Reshaping a nanobody against a CheY-like receiver domain

The target is a CheY chemotaxis protein or CheY-like receiver domain from Flavobacteriaceae, possibly one domain of a larger protein. The binder is a nanobody.

Target sequence: MTETTICIIDDDKIYQSLTKKMLLRFHENSNILQFMNGKEALEYFRSKIYQNEHLPRIVLLDINMPVMDGWEFLGKLEELETDFKSIKIHIVSSSIAIADMEKAKGNHNIASYITKPIRLDIIKNLFS

Starting nanobody: EVQLVESGGGLVQAGGSLRLSCVASGIILEDSVLAWYRQPPGNERDWVATIFDDVKAYADSVKGRFTVSRDNAKNTLYLQMNSLEPEDTATYYCWDDFNRIWGQGTLVTVSS

The two are predicted to dock like this:
Amino acid sequence: MTETTICIIDDDKIYQSLTKKMLLRFHENSNILQFMNGKEALEYFRSKIYQNEHLPRIVLLDINMPVMDGWEFLGKLEELETDFKSIKIHIVSSSIAIADMEKAKGNHNIASYITKPIRLDIIKNLFS
Amino acid sequence: EVQLVESGGGLVQAGGSLRLSCVASGIILEDSVLAWYRQPPGNERDWVATIFDDVKAYADSVKGRFTVSRDNAKNTLYLQMNSLEPEDTATYYCWDDFNRIWGQGTLVTVSS
């Protein structure tokens, strides 16, 4: 069986743990990568791209993070000329700011904008 | 017939404490993803806290003041609310994400 890699980028350790437990409950064979900020995540993606290796297929991305926020991460990932179309990006954030929601609507690579906490119906359907 | 029934709401002075209960019947809460939400007057429901296994997560606005817990023997979800502020005034609902069931709500009013 082919495992799907899911990447969680969020600076909240508790929310990271909650999301991972929910994911494994319904997708127990998934490979889960976790990063505490956009910079650590970007370095991982850059390394995989340079090594011509497979990238995570699903990214659960928080916006408000220290060091490099979610918008900065997306902008820099796009500069790497990656195959964005093969990566499903879900914003999962506590932000209800209209500017963030409008920014997500304007980005074709963002599959959805989800206000925290992510619910189980979304978790169950991540791979469809 | 499955239901969640919240209780423990009421009128409290700012700085005070309340403990909300959510008793389940027809289902078992032990292995579910359980949450508290609140709906301030004239507003949408806002997430407050979630408990799943040993993990408890909180909205930023309540961190350090609210504690979620579960008593499996009593099939009951709890929310301990301390240092209450007028902005905490809302109808509080429990939510069972596995069974996708809301409780009917309990009103909390925090006066200054």
């Amino acid at each position: 069986m082919t495992e799907t890699t899911i990447c969680i980028i969020d600076d909240d350790k508790i929310y990271q743990s909650l999301t991972k437990k929910m994911l494994l409950r319904f997708h127990e064979n998934s490979n889960i990568l976790q990063f505490m900020n956009g910079k650590e995540a970007l370095e991982y993606f850059r390394s995989k791209i340079y090594q011509n290796e497979h990238l995570p297929r699903i990214v659960l991305l928080d916006i408000n993070m220290p060091v490099m926020d979610g918008w900065e991460f997306l902008g820099k990932l796009e500069e790497l000329e990656t195959d964005f179309k093969s990566i499903k990006i879900h914003i999962v954030s506590s932000s209800i700011a209209i500017a963030d929601m409008e920014k997500a609507k304007g980005n074709h690579n963002i599959a959805s904008y989800i206000t925290k906490p992510i619910r189980l119906d979304i978790i169950k359907n991540l791979f469809s | 017939e499955v239901q969640l029934v919240e209780s423990g709401g009421g009128l409290v002075q700012a700085g005070g404490s309340l403990r909300l209960s959510c008793v389940a019947s027809g289902i078992i809460l032990e292995d579910s993803v359980l949450a508290w939400y609140r709906q301030p007057p004239g507003n949408e429901r806002d997430w407050v806290a979630t408990i799943f296994d040993d993990v408890k997560a909180y909205a930023d606005s309540v961190k350090g003041r609210f504690t979620v817990s579960r008593d499996n023997a009593k099939n009951t979800l709890y929310l301990q609310m301390n240092s209450l502020e007028p902005e905490d005034t809302a109808t509080y609902y429990c939510w069972d994400d596995f069974n996708r069931i809301w409780g009917q709500g309990t009103l909390v009013t925090v006066s200054s």

The site spans helices and neighbouring loops. Here the target offers nonpolar side chains, including I14, L18, M22, P117 and L120, alongside the positive K21, R25 and R119 and the negative D12 and D121. Numbering runs sequentially along each chain and follows no antibody scheme.

All structures and outcomes here are computed predictions, with no measured affinities behind them. Each mutant is made from, and compared with, the best design so far, called the template. Swaps are always in the nanobody, and target residues are marked as such.

What happens with V to L at position 33, V to T at position 55 and D to G at position 97? V33, in CDR1, rests on target L120, and V55, in CDR2, on target L18 and K21. D97, in CDR3, lies against target L120 and hydrogen-bonds to its backbone.

Result: The mutant ranks far lower and cannot be placed reliably on the target. Glycine has no side chain to do the work of D97, a plausible cause, though any of the swaps could contribute.

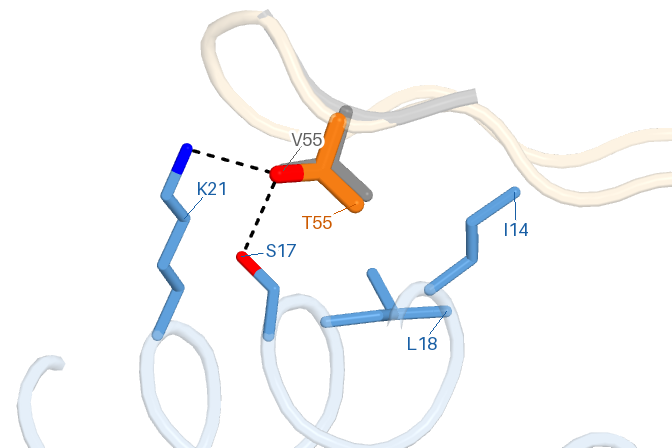
V to T at position 55 near target L18 and K21, with the old side chain gray, the new one orange and target residues blue. Dashes in these pictures mark polar contacts in a single prediction; the text goes by what most predictions agree on, which may be fewer bonds.

How about L to M at position 34, D to E at position 53 and F to S at position 98? L34 has no lasting target contact, D53 in CDR2 grazes target K21, and F98 in CDR3 leans on target R25 and L120.

Result: It ranks about the same, and the template stays. E53 forms a salt bridge with target K21, S98 hydrogen-bonds to target R25, and M34 remains unengaged. The new polar contacts may offset the lost ring.

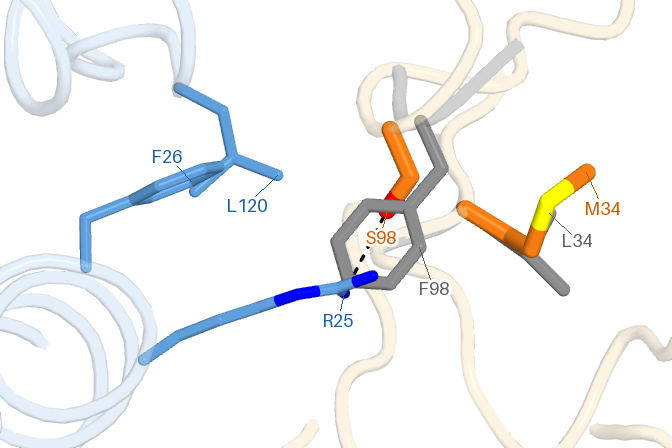
F to S at position 98 and L to M at position 34, with target R25, F26 and L120.

In CDR2, K56 brushes target I14, while A57 just reaches target I14 and L18. What follows from K to Q at position 56 and A to W at position 57?

Result: This mutant is predicted to bind worse. Q56 still only brushes target I14, but W57 hydrogen-bonds to target D12 and spreads over target I14, Y15, L18, K116 and P117. Meanwhile, framework K63 loses its salt bridge to target D12. Accommodating the large ring may cost more than its contacts return.

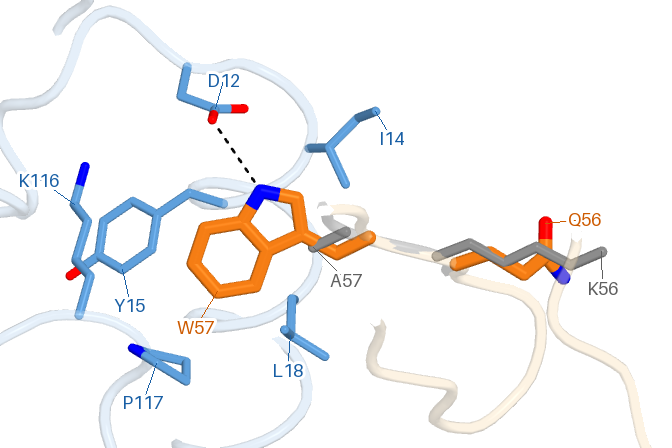
A to W at position 57 and K to Q at position 56, with target D12, I14, Y15, L18, K116 and P117.

In CDR3, W95 skims target R119, and R100 lies against target D121 in a salt bridge. What do W to E at position 95 and R to H at position 100 do?

Result: The ranking is essentially unchanged, so neither swap is kept. E95 and D97 both gain salt bridges to target R119, while H100 finds no steady partner. Pairing gained in one place seems to balance pairing lost in another.

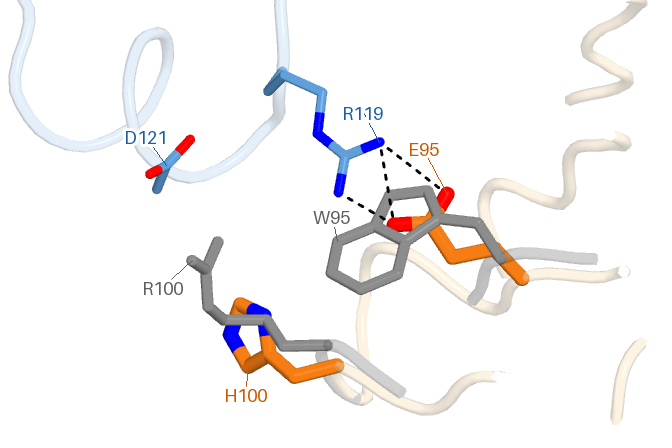
W to E at position 95 and R to H at position 100, with target R119 and D121.

What about D to W at position 54 with F to L at position 98? D54, in CDR2, forms a salt bridge with target K21, and F98 meets target R25 and L120.

Result: Predicted binding is far worse, with no dependable arrangement of the complex. Tryptophan cannot pair charges with lysine, which may explain the drop, although the leucine is not tested alone.

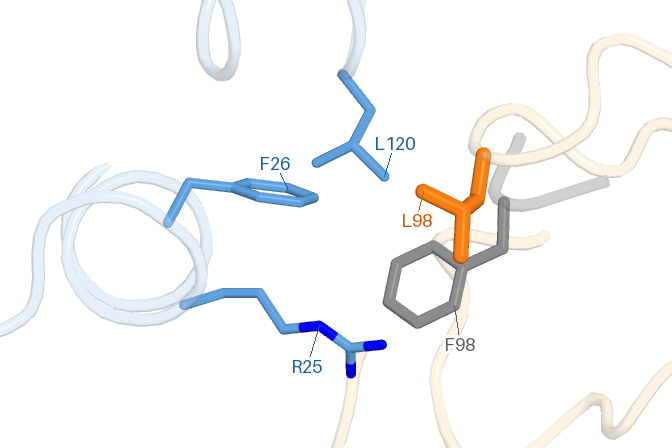
F to L at position 98, with target R25, F26 and L120.

How does a mutant fare with A to V at position 57, D to G at position 97 and F to L at position 98? A57 lightly contacts target I14 and L18, D97 holds the backbone of target L120, and F98 covers target R25 and L120.

Result: It ranks far worse, and its placement is uncertain. Changing adjacent CDR3 residues may loosen the hold around target L120.

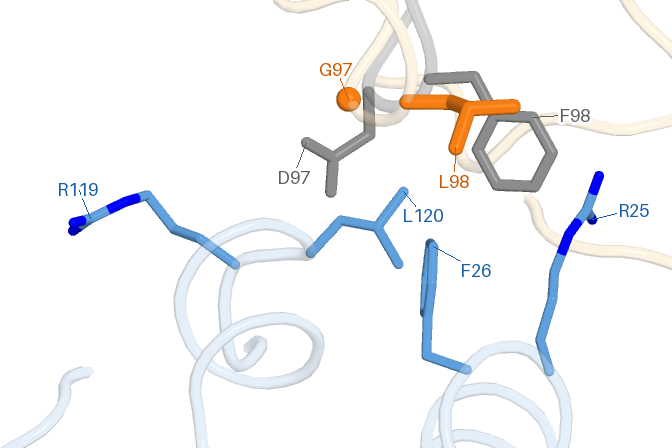
F to L at position 98 and D to G at position 97, with target R25, R119 and L120.

D53 grazes target K21, V55 sits on target L18 and K21, and R100 pairs with target D121. Where do D to R at position 53, V to Y at position 55 and R to Y at position 100 lead?

Result: The mutant ranks far lower, without a trustworthy bound structure. Arginine may repel target K21, a ring at 55 may crowd the helix, and Y100 cannot keep the salt bridge.

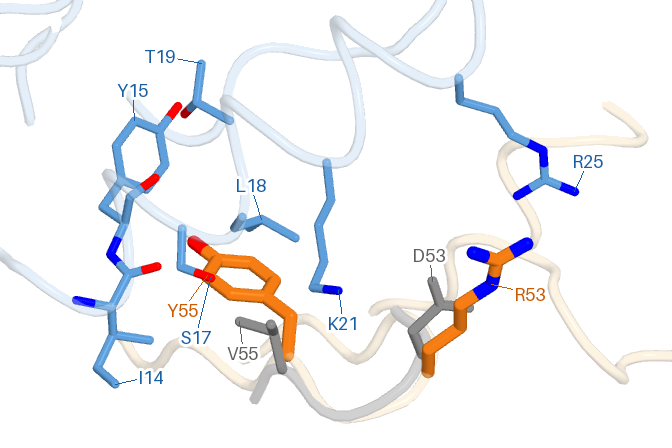
V to Y at position 55 and D to R at position 53, overlaid on the template's pose, with target L18, K21 and R25.

F52, in CDR2, nestles among target L18, K21, M22 and R25, with V55 also on target L18 and K21 and D97 at target L120. What comes of F to Y at position 52, V to A at position 55 and D to Y at position 97?

Result: The design is predicted to bind far worse, and no clear binding mode emerges. An added hydroxyl in a largely nonpolar patch, thinner packing at 55 and the missing aspartate are all possible causes.

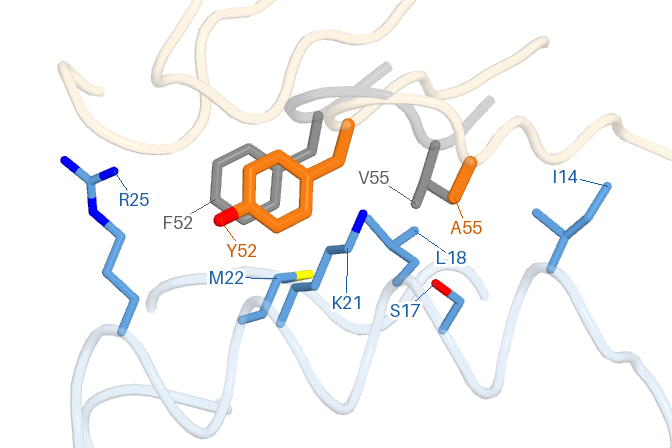
F to Y at position 52 and V to A at position 55, with target L18, K21, M22 and R25.

What if D to E at position 53, at the edge of target K21, accompanies D to A at position 97, where the aspartate bonds to the backbone of target L120?

Result: The pair ranks far worse and leaves the complex ill defined. Since E53 is tolerated in an earlier mutant, suspicion falls on the loss of D97.

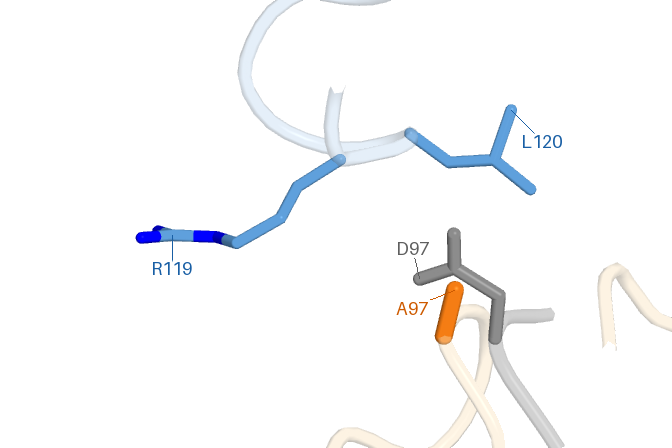
D to A at position 97, with target R119 and L120.

And K to W at position 56 with D to H at position 97? The lysine only brushes target I14, while the aspartate lies on target L120 and bonds to its backbone.

Result: This mutant ranks far lower, with no convincing placement. Histidine can form hydrogen bonds, but it probably matches neither the shape nor the charge of aspartate beside target R119.

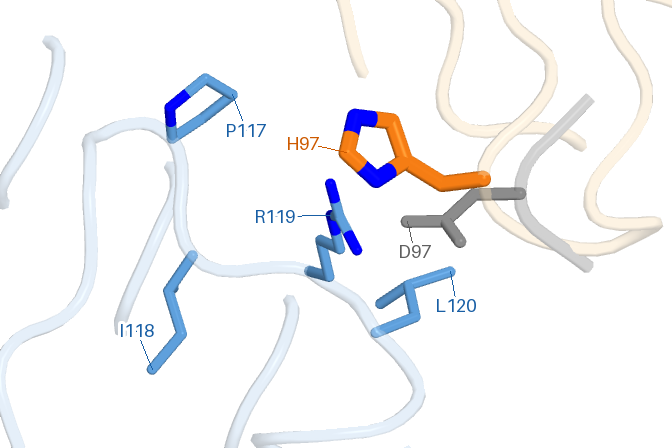
D to H at position 97, with target P117, I118, R119 and L120.

D31, in CDR1, just reaches target R25, V55 contacts target L18 and K21, and F98 contacts target R25 and L120. What should we expect from D to Y at position 31, V to T at position 55 and F to W at position 98?

Result: Binding is predicted to be far worse, and the geometry is unresolved. The mutant removes an acid and adds bulk near target R25, and puts a hydroxyl beside target L18. Any of these could matter.

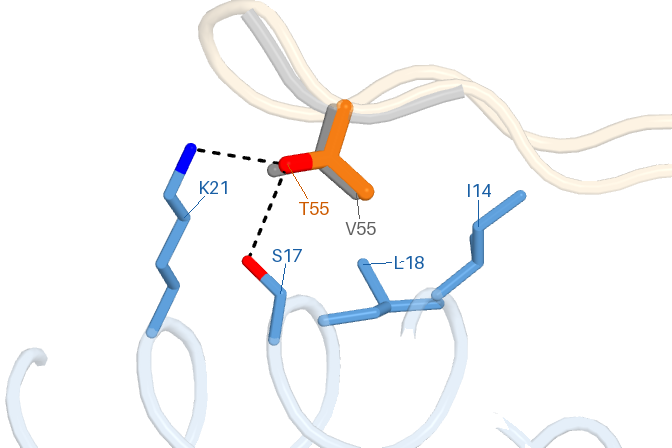
V to T at position 55, with target I14, S17, L18 and K21.

What happens with D to E at position 53 and K to L at position 56? The old residues make only glancing contact, with target K21 and I14 respectively.

Result: The mutant ranks higher and becomes the template, carrying both swaps forward. E53 forms a salt bridge with target K21, probably helped by its longer reach, while L56 still only grazes target I14. The bridge is the visible gain, but the leucine may share the credit.

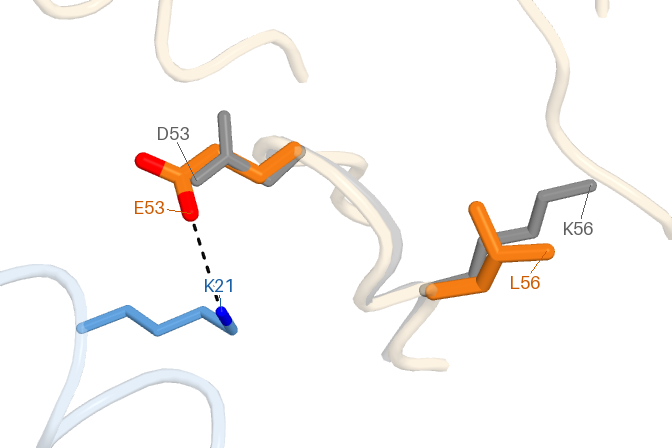
D to E at position 53 and K to L at position 56, with target K21.

A57 lies at the fringe of target I14 and L18, and D97 now rests against target R119 and L120, keeping its backbone hydrogen bond. How do A to F at position 57 and D to L at position 97 compare?

Result: The mutant ranks far worse, and its position on the target is unclear. A leucine side chain cannot hydrogen-bond, and a ring at 57 may be hard to accommodate.

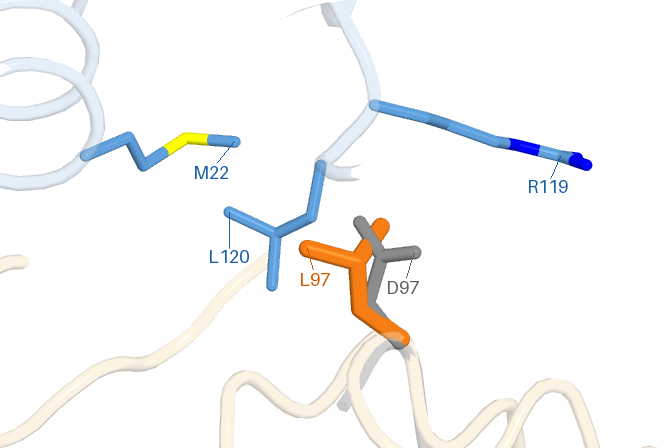
D to L at position 97, overlaid on the template's pose, with target M22, R119 and L120.

What about S to D at position 32, F to D at position 98 and R to E at position 100? S32, in CDR1, has no steady target partner, F98 leans on target R25 and L120, and R100 pairs with target D121.

Result: This design is predicted to bind better, and all three swaps enter the template. D98 forms a salt bridge with target R25 while still touching target L120. D32 skims target R25, and E100 gives up the bridge to target D121, keeping only faint contact. Extra negative charge probably suits this largely positive site, though no swap is isolated.

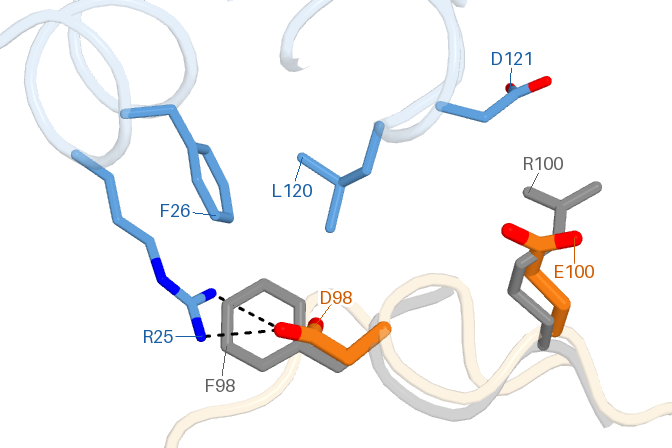
F to D at position 98 and R to E at position 100, with target R25, L120 and D121.

In CDR2, T50 rests on target L18, D54 pairs with target K21, and V55 touches both. What follows from T to V at position 50, D to Y at position 54 and V to Q at position 55?

Result: It ranks far lower, with no reliable model of the complex. Losing a salt bridge while bringing a polar amide to target L18 may undo the fit of CDR2.

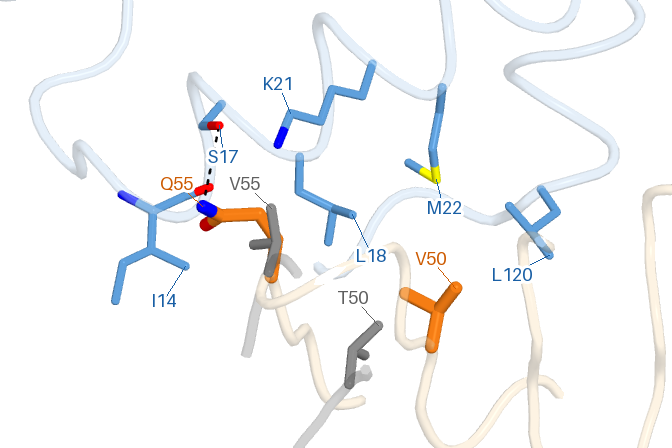
V to Q at position 55 and T to V at position 50, with target L18, K21 and M22.

D31 now has a backbone hydrogen bond with target R25, and D54 bridges to target K21. What do D to K at position 31 and D to W at position 54 bring?

Result: Predicted binding is far worse, and the nanobody finds no well-supported placement. Both swaps remove acids near positive target residues, and the new lysine may add repulsion.

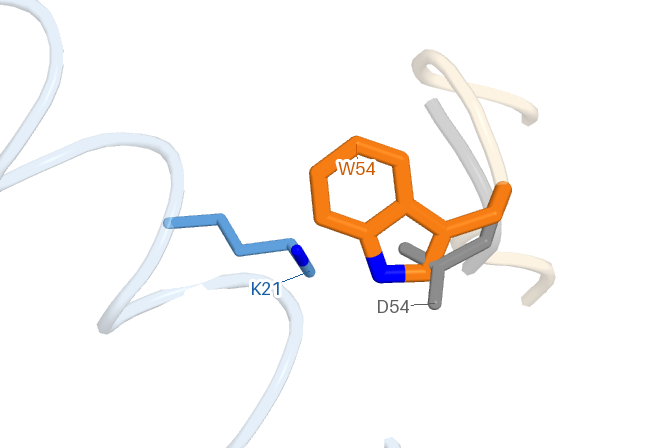
D to W at position 54, overlaid on the template's pose, with target K21.

What comes of E to D at position 53, D to S at position 54 and D to E at position 97? E53 and D54 both pair with target K21, while D97 contacts target R119 and L120 and bonds to the latter's backbone.

Result: The mutant ranks far worse. D53 keeps a bridge to target K21, and E97 keeps the contact and hydrogen bond with target L120. However, S54 disengages, and neither E97 nor W95 rests against target R119. These losses suggest that both the acid at 54 and the side-chain length at 97 may matter.

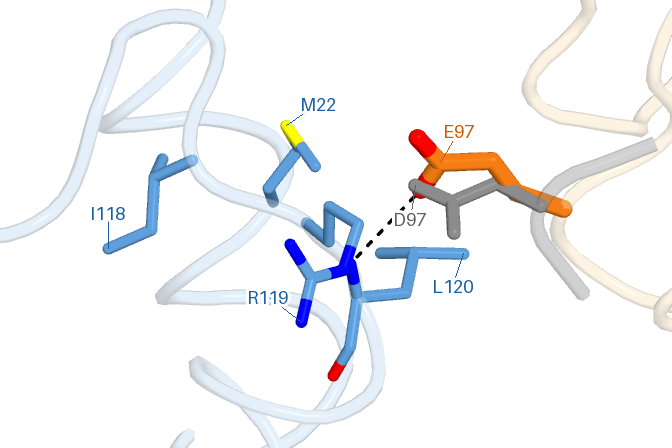
D to E at position 97, with target M22, I118, R119 and L120.

The best design overall combines D32, E53, L56, D98 and E100. It ranks far better than the start, and its interface is predicted with moderate confidence.

Final nanobody: EVQLVESGGGLVQAGGSLRLSCVASGIILEDDVLAWYRQPPGNERDWVATIFEDVLAYADSVKGRFTVSRDNAKNTLYLQMNSLEPEDTATYYCWDDDNEIWGQGTLVTVSS

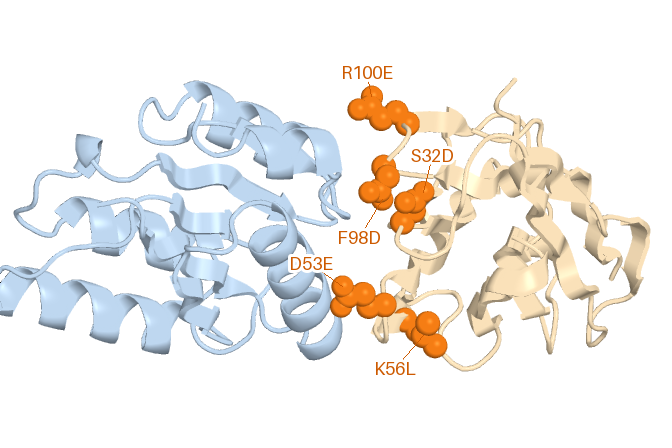
The whole final complex, with the target pale blue, the nanobody pale orange and side chains that differ from the start as orange spheres.

What, then, does this target want? The predictions favor a nonpolar centre edged with acids. T50, F52 and V55 gather around target L18, with F52 also reaching target K21 and M22. V33 meets target L120, framework W47 meets target P117, and W95 lies against target R119. Around them, E53 and D54 pair with target K21, D98 pairs with target R25, and D97 holds the backbone of target L120.

The predictions also favor keeping aspartate at 54 and 97 and valine at 55. Every mutant that changes one of these ranks far lower, though always with other swaps present. Position 98 can take a small polar or acidic residue, and the salt bridge from position 100 appears dispensable. The changes to avoid are new aromatic bulk in CDR2 and positive charge near target K21 or R25, which appear only in mutants predicted to bind worse.